# Side-chain changes in a nanobody against CheY

The starting design was a 118-residue nanobody modelled against CheY, a bacterial chemotaxis protein.

Target sequence: MPATQVLVVDDVRSERLLLRHALVDVEPAVEIVEADGHEGALAAYRRRPADVVFLDVVLRAATGLRTLEELLAFDPRAFVVMVSHHSTREHVLQALRLGARDFVVKPFSLQKLADILARAAHERRALTPLSP

Starting nanobody: EVQLVESGGGLVQPGGSLRLSCAASDYTSDIVVMGWYRQAPGKGREFVAAIATSGSTAYADSVKGRFTISRDNSKNTVYLQMNSLRAEDTAVYYCAAITEDDPDEYYWGQGTQVTVSS

Computed backbone of the complex, before any changes:
């Protein structure tokens, strides 16, 4: 089976690398594509839809929620997880109403990341037909 | 190439505290993530905590709330404050670093022993 494809979107490289290495610690076989903003994220996803998108809420202010909306407009099945330094109840509810599958608050919990990857892998495998 | 030197390990009683330090030197590109892994006897190496130069952190669930990672960027030094230590925290603790020019590779320190025993 192909490796889980992950897209990590954050405009700060050290943030992307922290998350990248946390994901590899959890699942060494994961394949990670990085994007540093709204346009790069959309381009990367359209070129190759990821199994999971980790999307920073702050991509030059409120751009992360805009990126979420456009990813879902392109692919209503996109598995997008929002990432934030700090969340209010209102930010979490807004992301979920827009269709995000989950919300991760920093500092990262490796168990939370593992649970997310397992859910995405399970959803992908559920689409595999049984042989006759 | 990057050299990482850990210090601060030792023997403490359960409930005690230790502060580990790791100093980086001989790097030619910026160090963008620093962190700590640990390895107990007979077990694999496990993630403990990491900090990005932007200030964001990550923790293993087993240490969250008890351990705090911090960084002094002027010296490229990372610290791990370990409070409420338990016997299961006994391990060799290794400093790790990721550089800008070699982002797929960890550089490792030699390790420092932490022993929690009554």
């Amino acid at each position: 089976m192909p490796a889980t494809q992950v897209l990590v979107v954050d405009d700060v490289r050290s943030e992307r690398l922290l998350l990248r290495h946390a994901l590899v610690d959890v699942e060494p076989a994961v394949e990670i594509v990085e994007a540093d903003g709204h346009e790069g994220a959309l381009a990367a996803y359209r070129r190759r839809p990821a199994d999971v998108v980790f999307l920073d809420v702050v991509l030059r202010a409120a751009t992360g929620l805009r990126t979420l909306e456009e990813l879902l407009a392109f692919d209503p099945r996109a598995f997008v997880v929002m990432v934030s330094h700090h969340s209010t109840r209102e930010h979490v509810l807004q992301a979920l109403r827009l269709g995000a599958r989950d919300f991760v608050v920093k500092p990262f919990s490796l168990q939370k990341l593992a649970d997310i990857l397992a859910r995405a892998a399970h959803e992908r495998r559920a689409l595999t037909p049984l042989s006759p | 190439e990057v050299q990482l030197v850990e210090s601060g390990g030792g023997l403490v009683q359960p409930g005690g505290s230790l502060r580990l330090s790791c100093a980086a030197s001989d790097y030619t590109s910026d160090i963008v993530v620093m962190g700590w892994y640990r390895q107990a006897p007979g077990k694999g190496r496990e993630f403990v905590a990491a900090i990005a130069t932007s200030g964001s952190t990550a923790y293993a669930d087993s240490v969250k709330g008890r351990f705090t990672i911090s960084r002094d960027n002027s010296k490229n030094t990372v610290y791990l404050q370990m409070n409420s230590l338990r016997a299961e925290d006994t391990a060799v603790y290794y400093c790790a670093a990721i550089t800008e020019d070699d982002p797929d590779e960890y550089y490792w320190g030699q390790g420092t022993q932490v022993t929690v025993s009554s």

Numbering is sequential along each chain and follows no antibody scheme. All structures and binding changes were computed, and none was measured.

The nanobody lay across the target helix bearing Arg13 to Asp25, which it met with all three binding loops (CDR1, CDR2 and CDR3) and framework Tyr37. CDR2 and nearby framework residues also reached the target's Pro107 to Leu110.

## 1. D104H

The binder's Asp104, in CDR3, formed a salt bridge with target Arg20. With D104H, predicted affinity fell below that of the starting design. Histidine packed against Arg20 and hydrogen-bonded to it, but this mostly neutral ring probably could not replace the charge attraction.

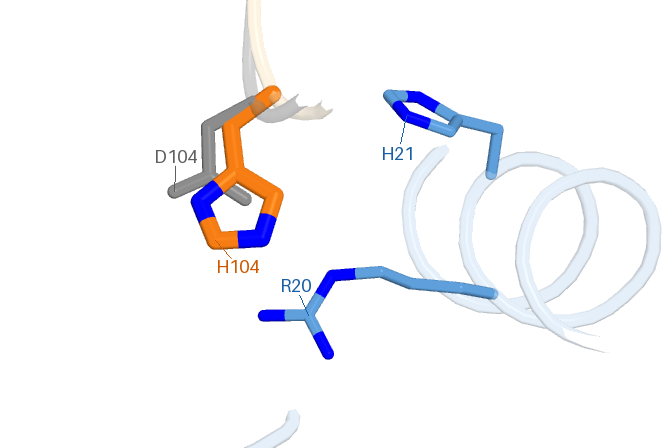
D104H beside target Arg20 and His21, with the old side chain gray, the new one orange and target residues blue. The close-ups each come from a single predicted structure, whose polar contacts are dashed; the discussion ignores those that don't recur across predictions.

## 2. D104Y

The same salt-bridging aspartate became tyrosine. This mutant was predicted to bind about as well as the running best, still the starting design. Tyrosine packed on target Arg20, while binder Tyr106 lost its hydrogen bond to target His21. The larger ring may have compensated through packing, so charge was apparently dispensable here.

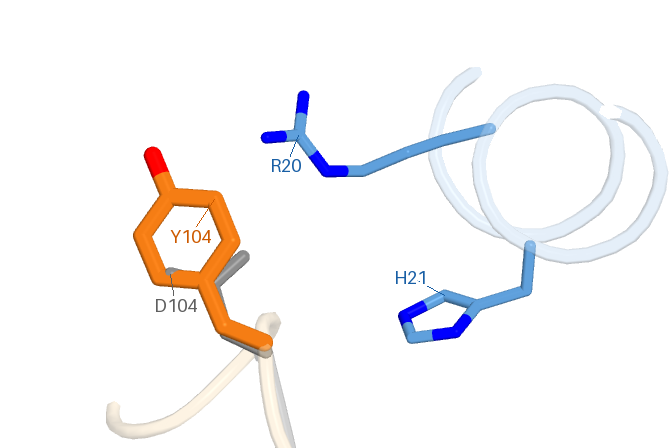
D104Y with target Arg20 and His21.

## 3. S56H

Binder Ser56, in CDR2, hydrogen-bonded to target Glu15 and His85. For S56H, computed binding strength dropped sharply. No reliable pose emerged, though a ring might well crowd a site suited to serine.

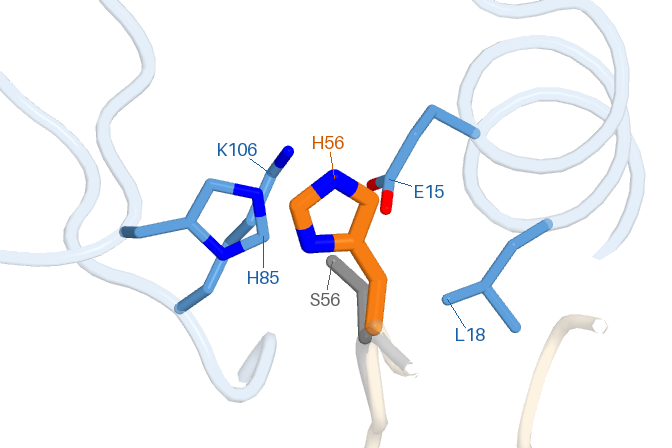
S56H overlaid on the earlier pose, with target Glu15, Leu18, His85 and Lys106.

## 4. E100D

In CDR3, binder Glu100 held target Arg13 through a salt bridge and a backbone hydrogen bond. E100D was expected to leave the complex about as strong. Both interactions survived, suggesting that the flexible arginine could accommodate a shorter acid.

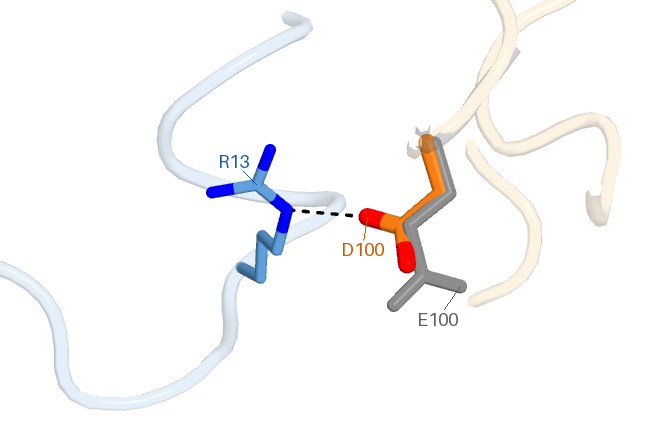
E100D with target Arg13.

## 5. V32E

Binder Val32, in CDR1, packed against target Leu17. V32E was predicted to stabilize binding and became the running best. Glutamate kept that contact, added packing on target Arg13 and Ser14, and formed a salt bridge with Arg13. Its reach and charge both plausibly helped.

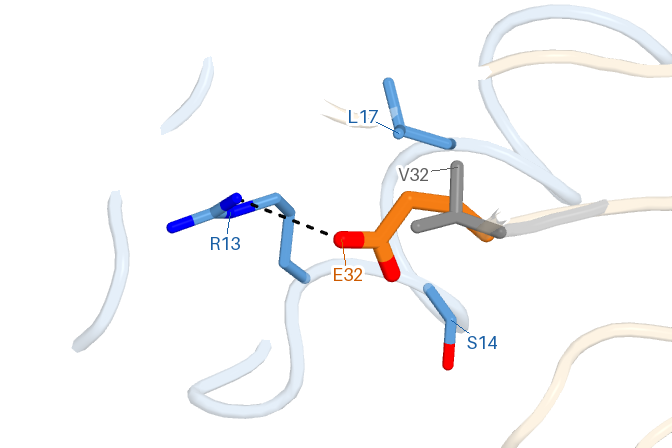
V32E with target Arg13, Ser14 and Leu17.

## 6. S56V and Y106F

Binder Ser56 hydrogen-bonded to target Glu15 and His85, while Tyr106 in CDR3 packed on target His21. With S56V and Y106F together, predicted engagement faded markedly. Valine packed on target Glu15, Leu18 and Lys106 but could not replace the hydrogen bonds, and phenylalanine stayed against His21. Binder Ser54 also lost its bonds to target Ser14. Each mutation removed a hydroxyl, and this mutant could not apportion the blame.

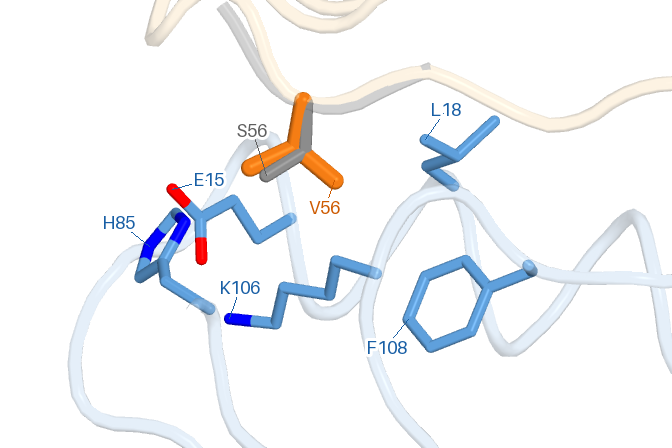
S56V with target Glu15, Leu18, His85, Lys106 and Phe108.

## 7. Y59I

Binder Tyr59, in CDR2, packed on target Pro107 and paired backbone to backbone with target Phe108. Y59I roughly retained the predicted affinity of the running best. Isoleucine lost the proline contact but kept the backbone bond, which probably mattered more than the ring.

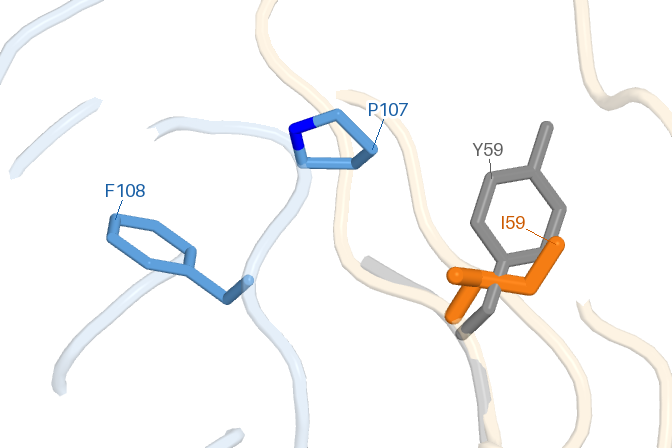
Y59I with target Pro107 and Phe108.

## 8. T53N

Binder Thr53, in CDR2, hydrogen-bonded to target Ser14. The T53N mutant was predicted to be about equally able to bind. Asparagine only grazed Ser14, suggesting that the original bond contributed little.

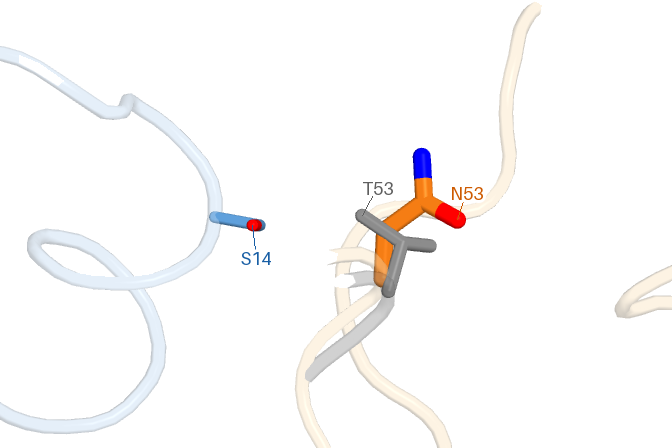
T53N with target Ser14.

## 9. T57A

Binder Thr57, in CDR2, made a backbone hydrogen bond to the backbone of target Phe108. For T57A, computed binding strength grew, and the mutation joined V32E in the running best. The bond persisted, and binder Tyr59 gained a backbone bond to target Leu110, although Ser54 lost a bond to target Ser14. A smaller side chain may have let the backbones settle together.

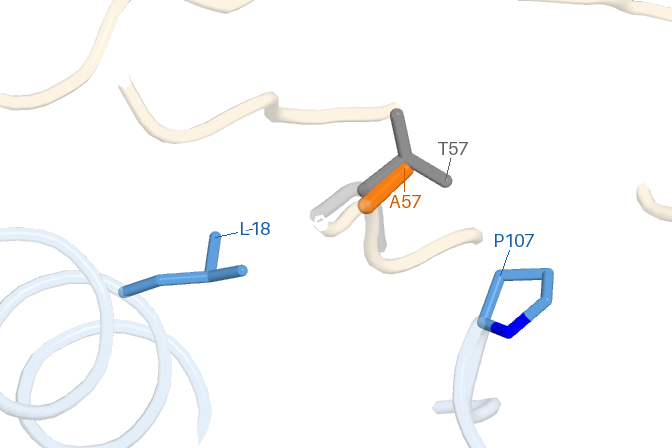
T57A with target Leu18 and Pro107.

## 10. I98V

Binder Ile98, in CDR3, rested against target His21. I98V was expected to leave binding essentially unchanged. Valine preserved the packing, so the extra carbon seemed unnecessary.

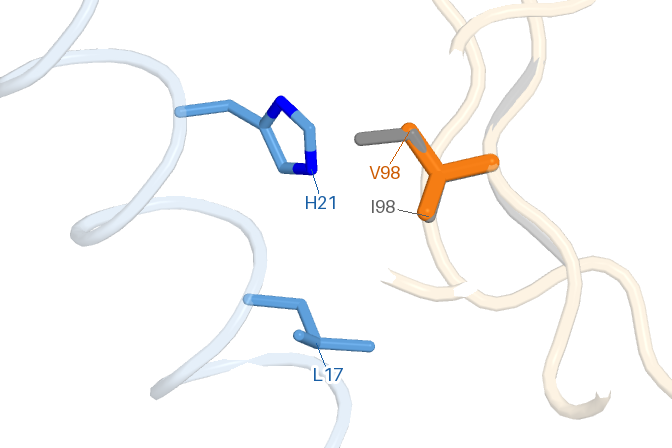
I98V with target Leu17 and His21.

## 11. Y106F

Binder Tyr106, which packed on target His21, was now mutated alone. The change was predicted to be strongly destabilizing. Phenylalanine still touched His21, but binder Tyr37 lost its hydrogen bond and packing with target Asp25. The hydroxyl may have supported this polar region indirectly, and its removal could have accounted for much of the loss in mutant 6.

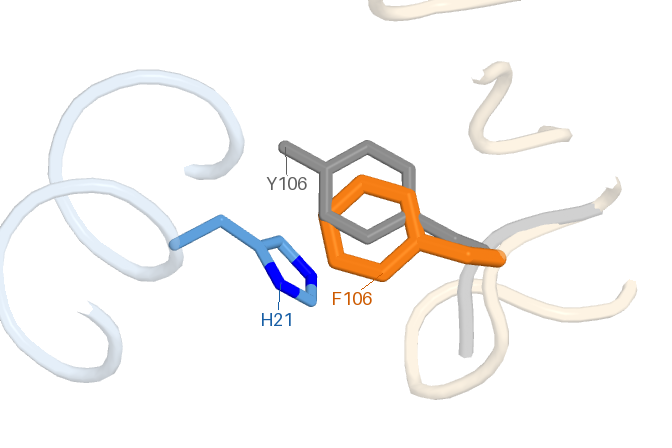
Y106F with target His21.

## 12. A52L and S56D

In CDR2, binder Ala52 packed on target Ser14 and Leu18, and Ser56 bonded to target Glu15 and His85. With A52L and S56D, predicted engagement fell steeply. The complex had no dependable pose. Leucine might have crowded the helix, or aspartate repelled Glu15, but neither mutation was tested alone.

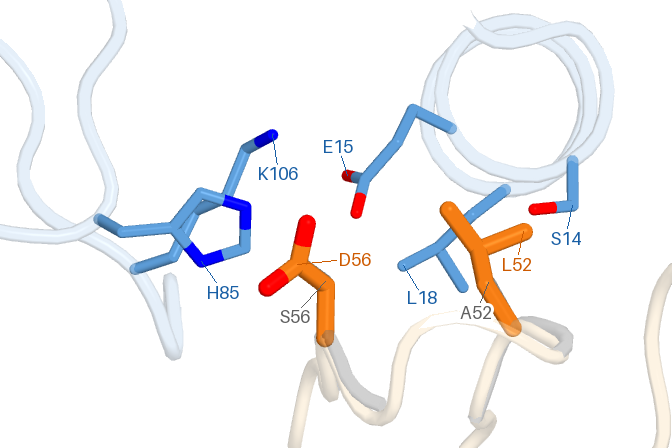
A52L and S56D overlaid on the earlier pose, with target Ser14, Glu15, Leu18, His85 and Lys106.

## 13. E32W

In the running best, binder Glu32 packed on target Ser14 and Leu17, its salt bridge no longer appearing. E32W greatly diminished predicted affinity. The mutant could not be placed with confidence, perhaps because tryptophan was too bulky for a site that accepted valine and glutamate.

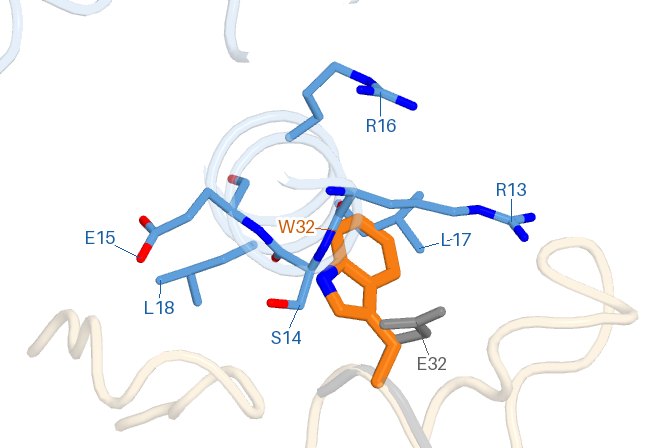
E32W overlaid on the earlier pose, with target Arg13, Ser14, Glu15, Arg16, Leu17 and Leu18.

## 14. S54A

Binder Ser54, in CDR2, packed on target Glu15 and hydrogen-bonded to it. The S54A mutant was predicted to bind about as well as the running best. Alanine kept the packing and made a backbone bond to target Ser14, while the backbones of binder Gly55 and Ser56 bonded to Glu15. These probably made up for the missing hydroxyl.

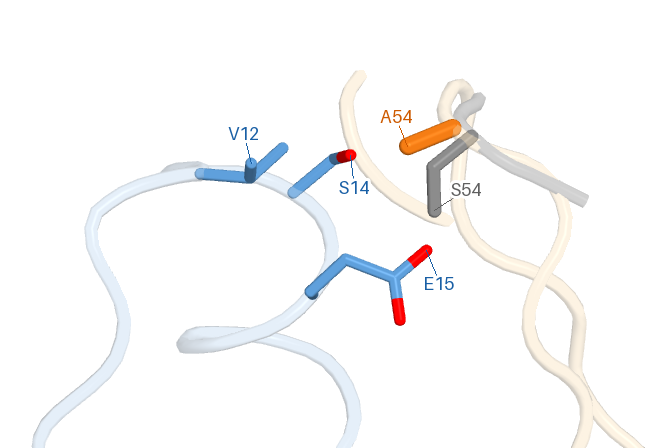
S54A with target Val12, Ser14 and Glu15.

## 15. I51P

Binder Ile51, in CDR2, made only glancing contact with target Leu18. For I51P, computed binding strength shrank drastically, and no trustworthy pose was found. Proline restricts the backbone and lacks an amide hydrogen, so it may have distorted the strand supporting CDR2.

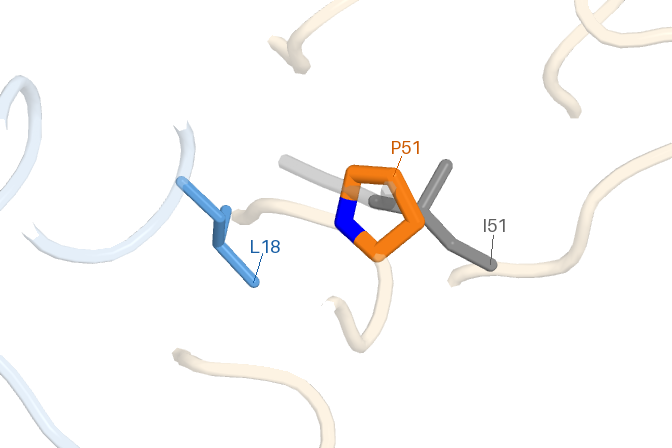
I51P overlaid on the earlier pose, with target Leu18.

## 16. P103L

Binder Pro103, in CDR3, packed on target Leu17 and bonded through its backbone to target His21. P103L was expected to weaken the complex. Leucine kept both interactions, while binder Glu32 regained its salt bridge to target Arg13 and lost its packing on Ser14. These contacts did not explain the decline, though proline may have usefully stiffened the loop.

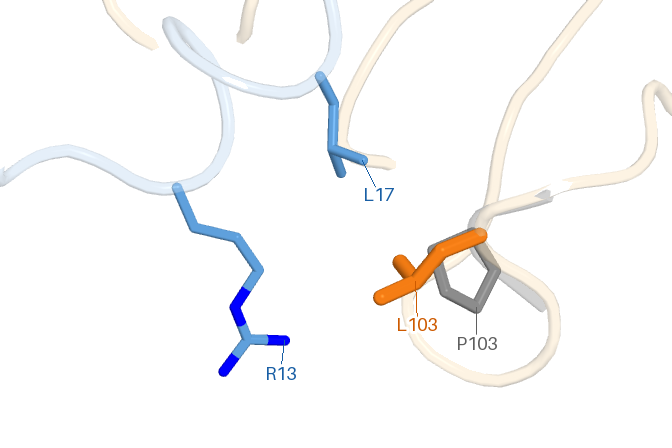
P103L with target Arg13 and Leu17.

## 17. A50I and T53S

In CDR2, binder Ala50 scarcely reached target Leu18, and Thr53 hydrogen-bonded to target Ser14. Together, A50I and T53S were predicted to stabilize binding, and both were carried forward. Isoleucine packed on target Leu18 and His21, serine kept the Ser14 bond, and binder Ser54 recovered its own. Filling space beside the helix was a plausible cause, but neither mutation was isolated.

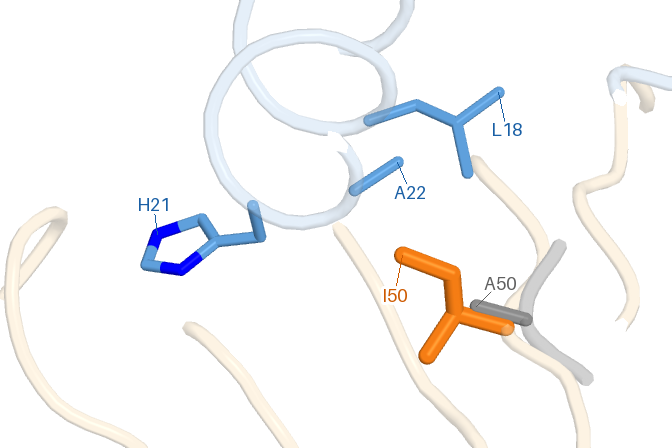
A50I with target Leu18, His21 and Ala22.

## What the predictions favor against CheY

The best design combined V32E, A50I, T53S and T57A. It had a confidently modelled interface and was predicted to bind far better than the starting design.

Final nanobody: EVQLVESGGGLVQPGGSLRLSCAASDYTSDIEVMGWYRQAPGKGREFVAIIASSGSAAYADSVKGRFTISRDNSKNTVYLQMNSLRAEDTAVYYCAAITEDDPDEYYWGQGTQVTVSS

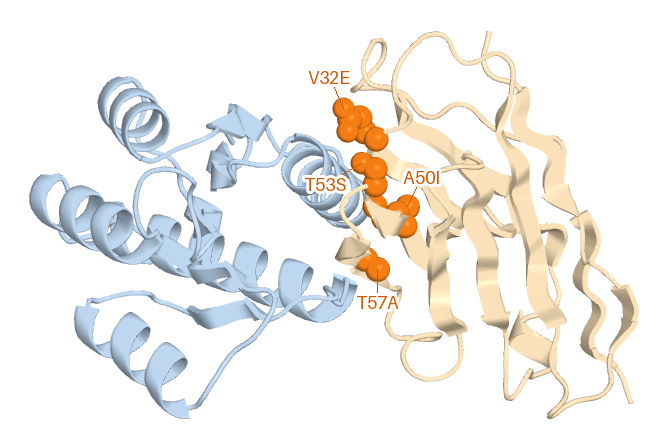
The final complex, with the target pale blue, the binder pale orange and the changed side chains as orange spheres.

The predictions favor covering target Leu17, Leu18 and His21 with aliphatic side chains at binder positions 33, 50 and 98, together with Pro103 and Tyr106. Near target Arg13, they favor glutamate at 32 and accept either acid at 100. Against target Ser14 and Glu15, they favor compact residues at 52 to 56, especially Ser56, although every replacement there except histidine accompanied another mutation.

Along target Phe108 to Leu110, the predictions favor backbone pairing, with alanine at binder position 57 and some freedom at 59. Binder Tyr37 and Asp61 complete the interface by bonding to target Asp25 and Ser109, respectively.

They disfavor bulky rings at binder positions 32 and 56, proline at 51, leucine at 103, histidine at 104 and removal of the Tyr106 hydroxyl.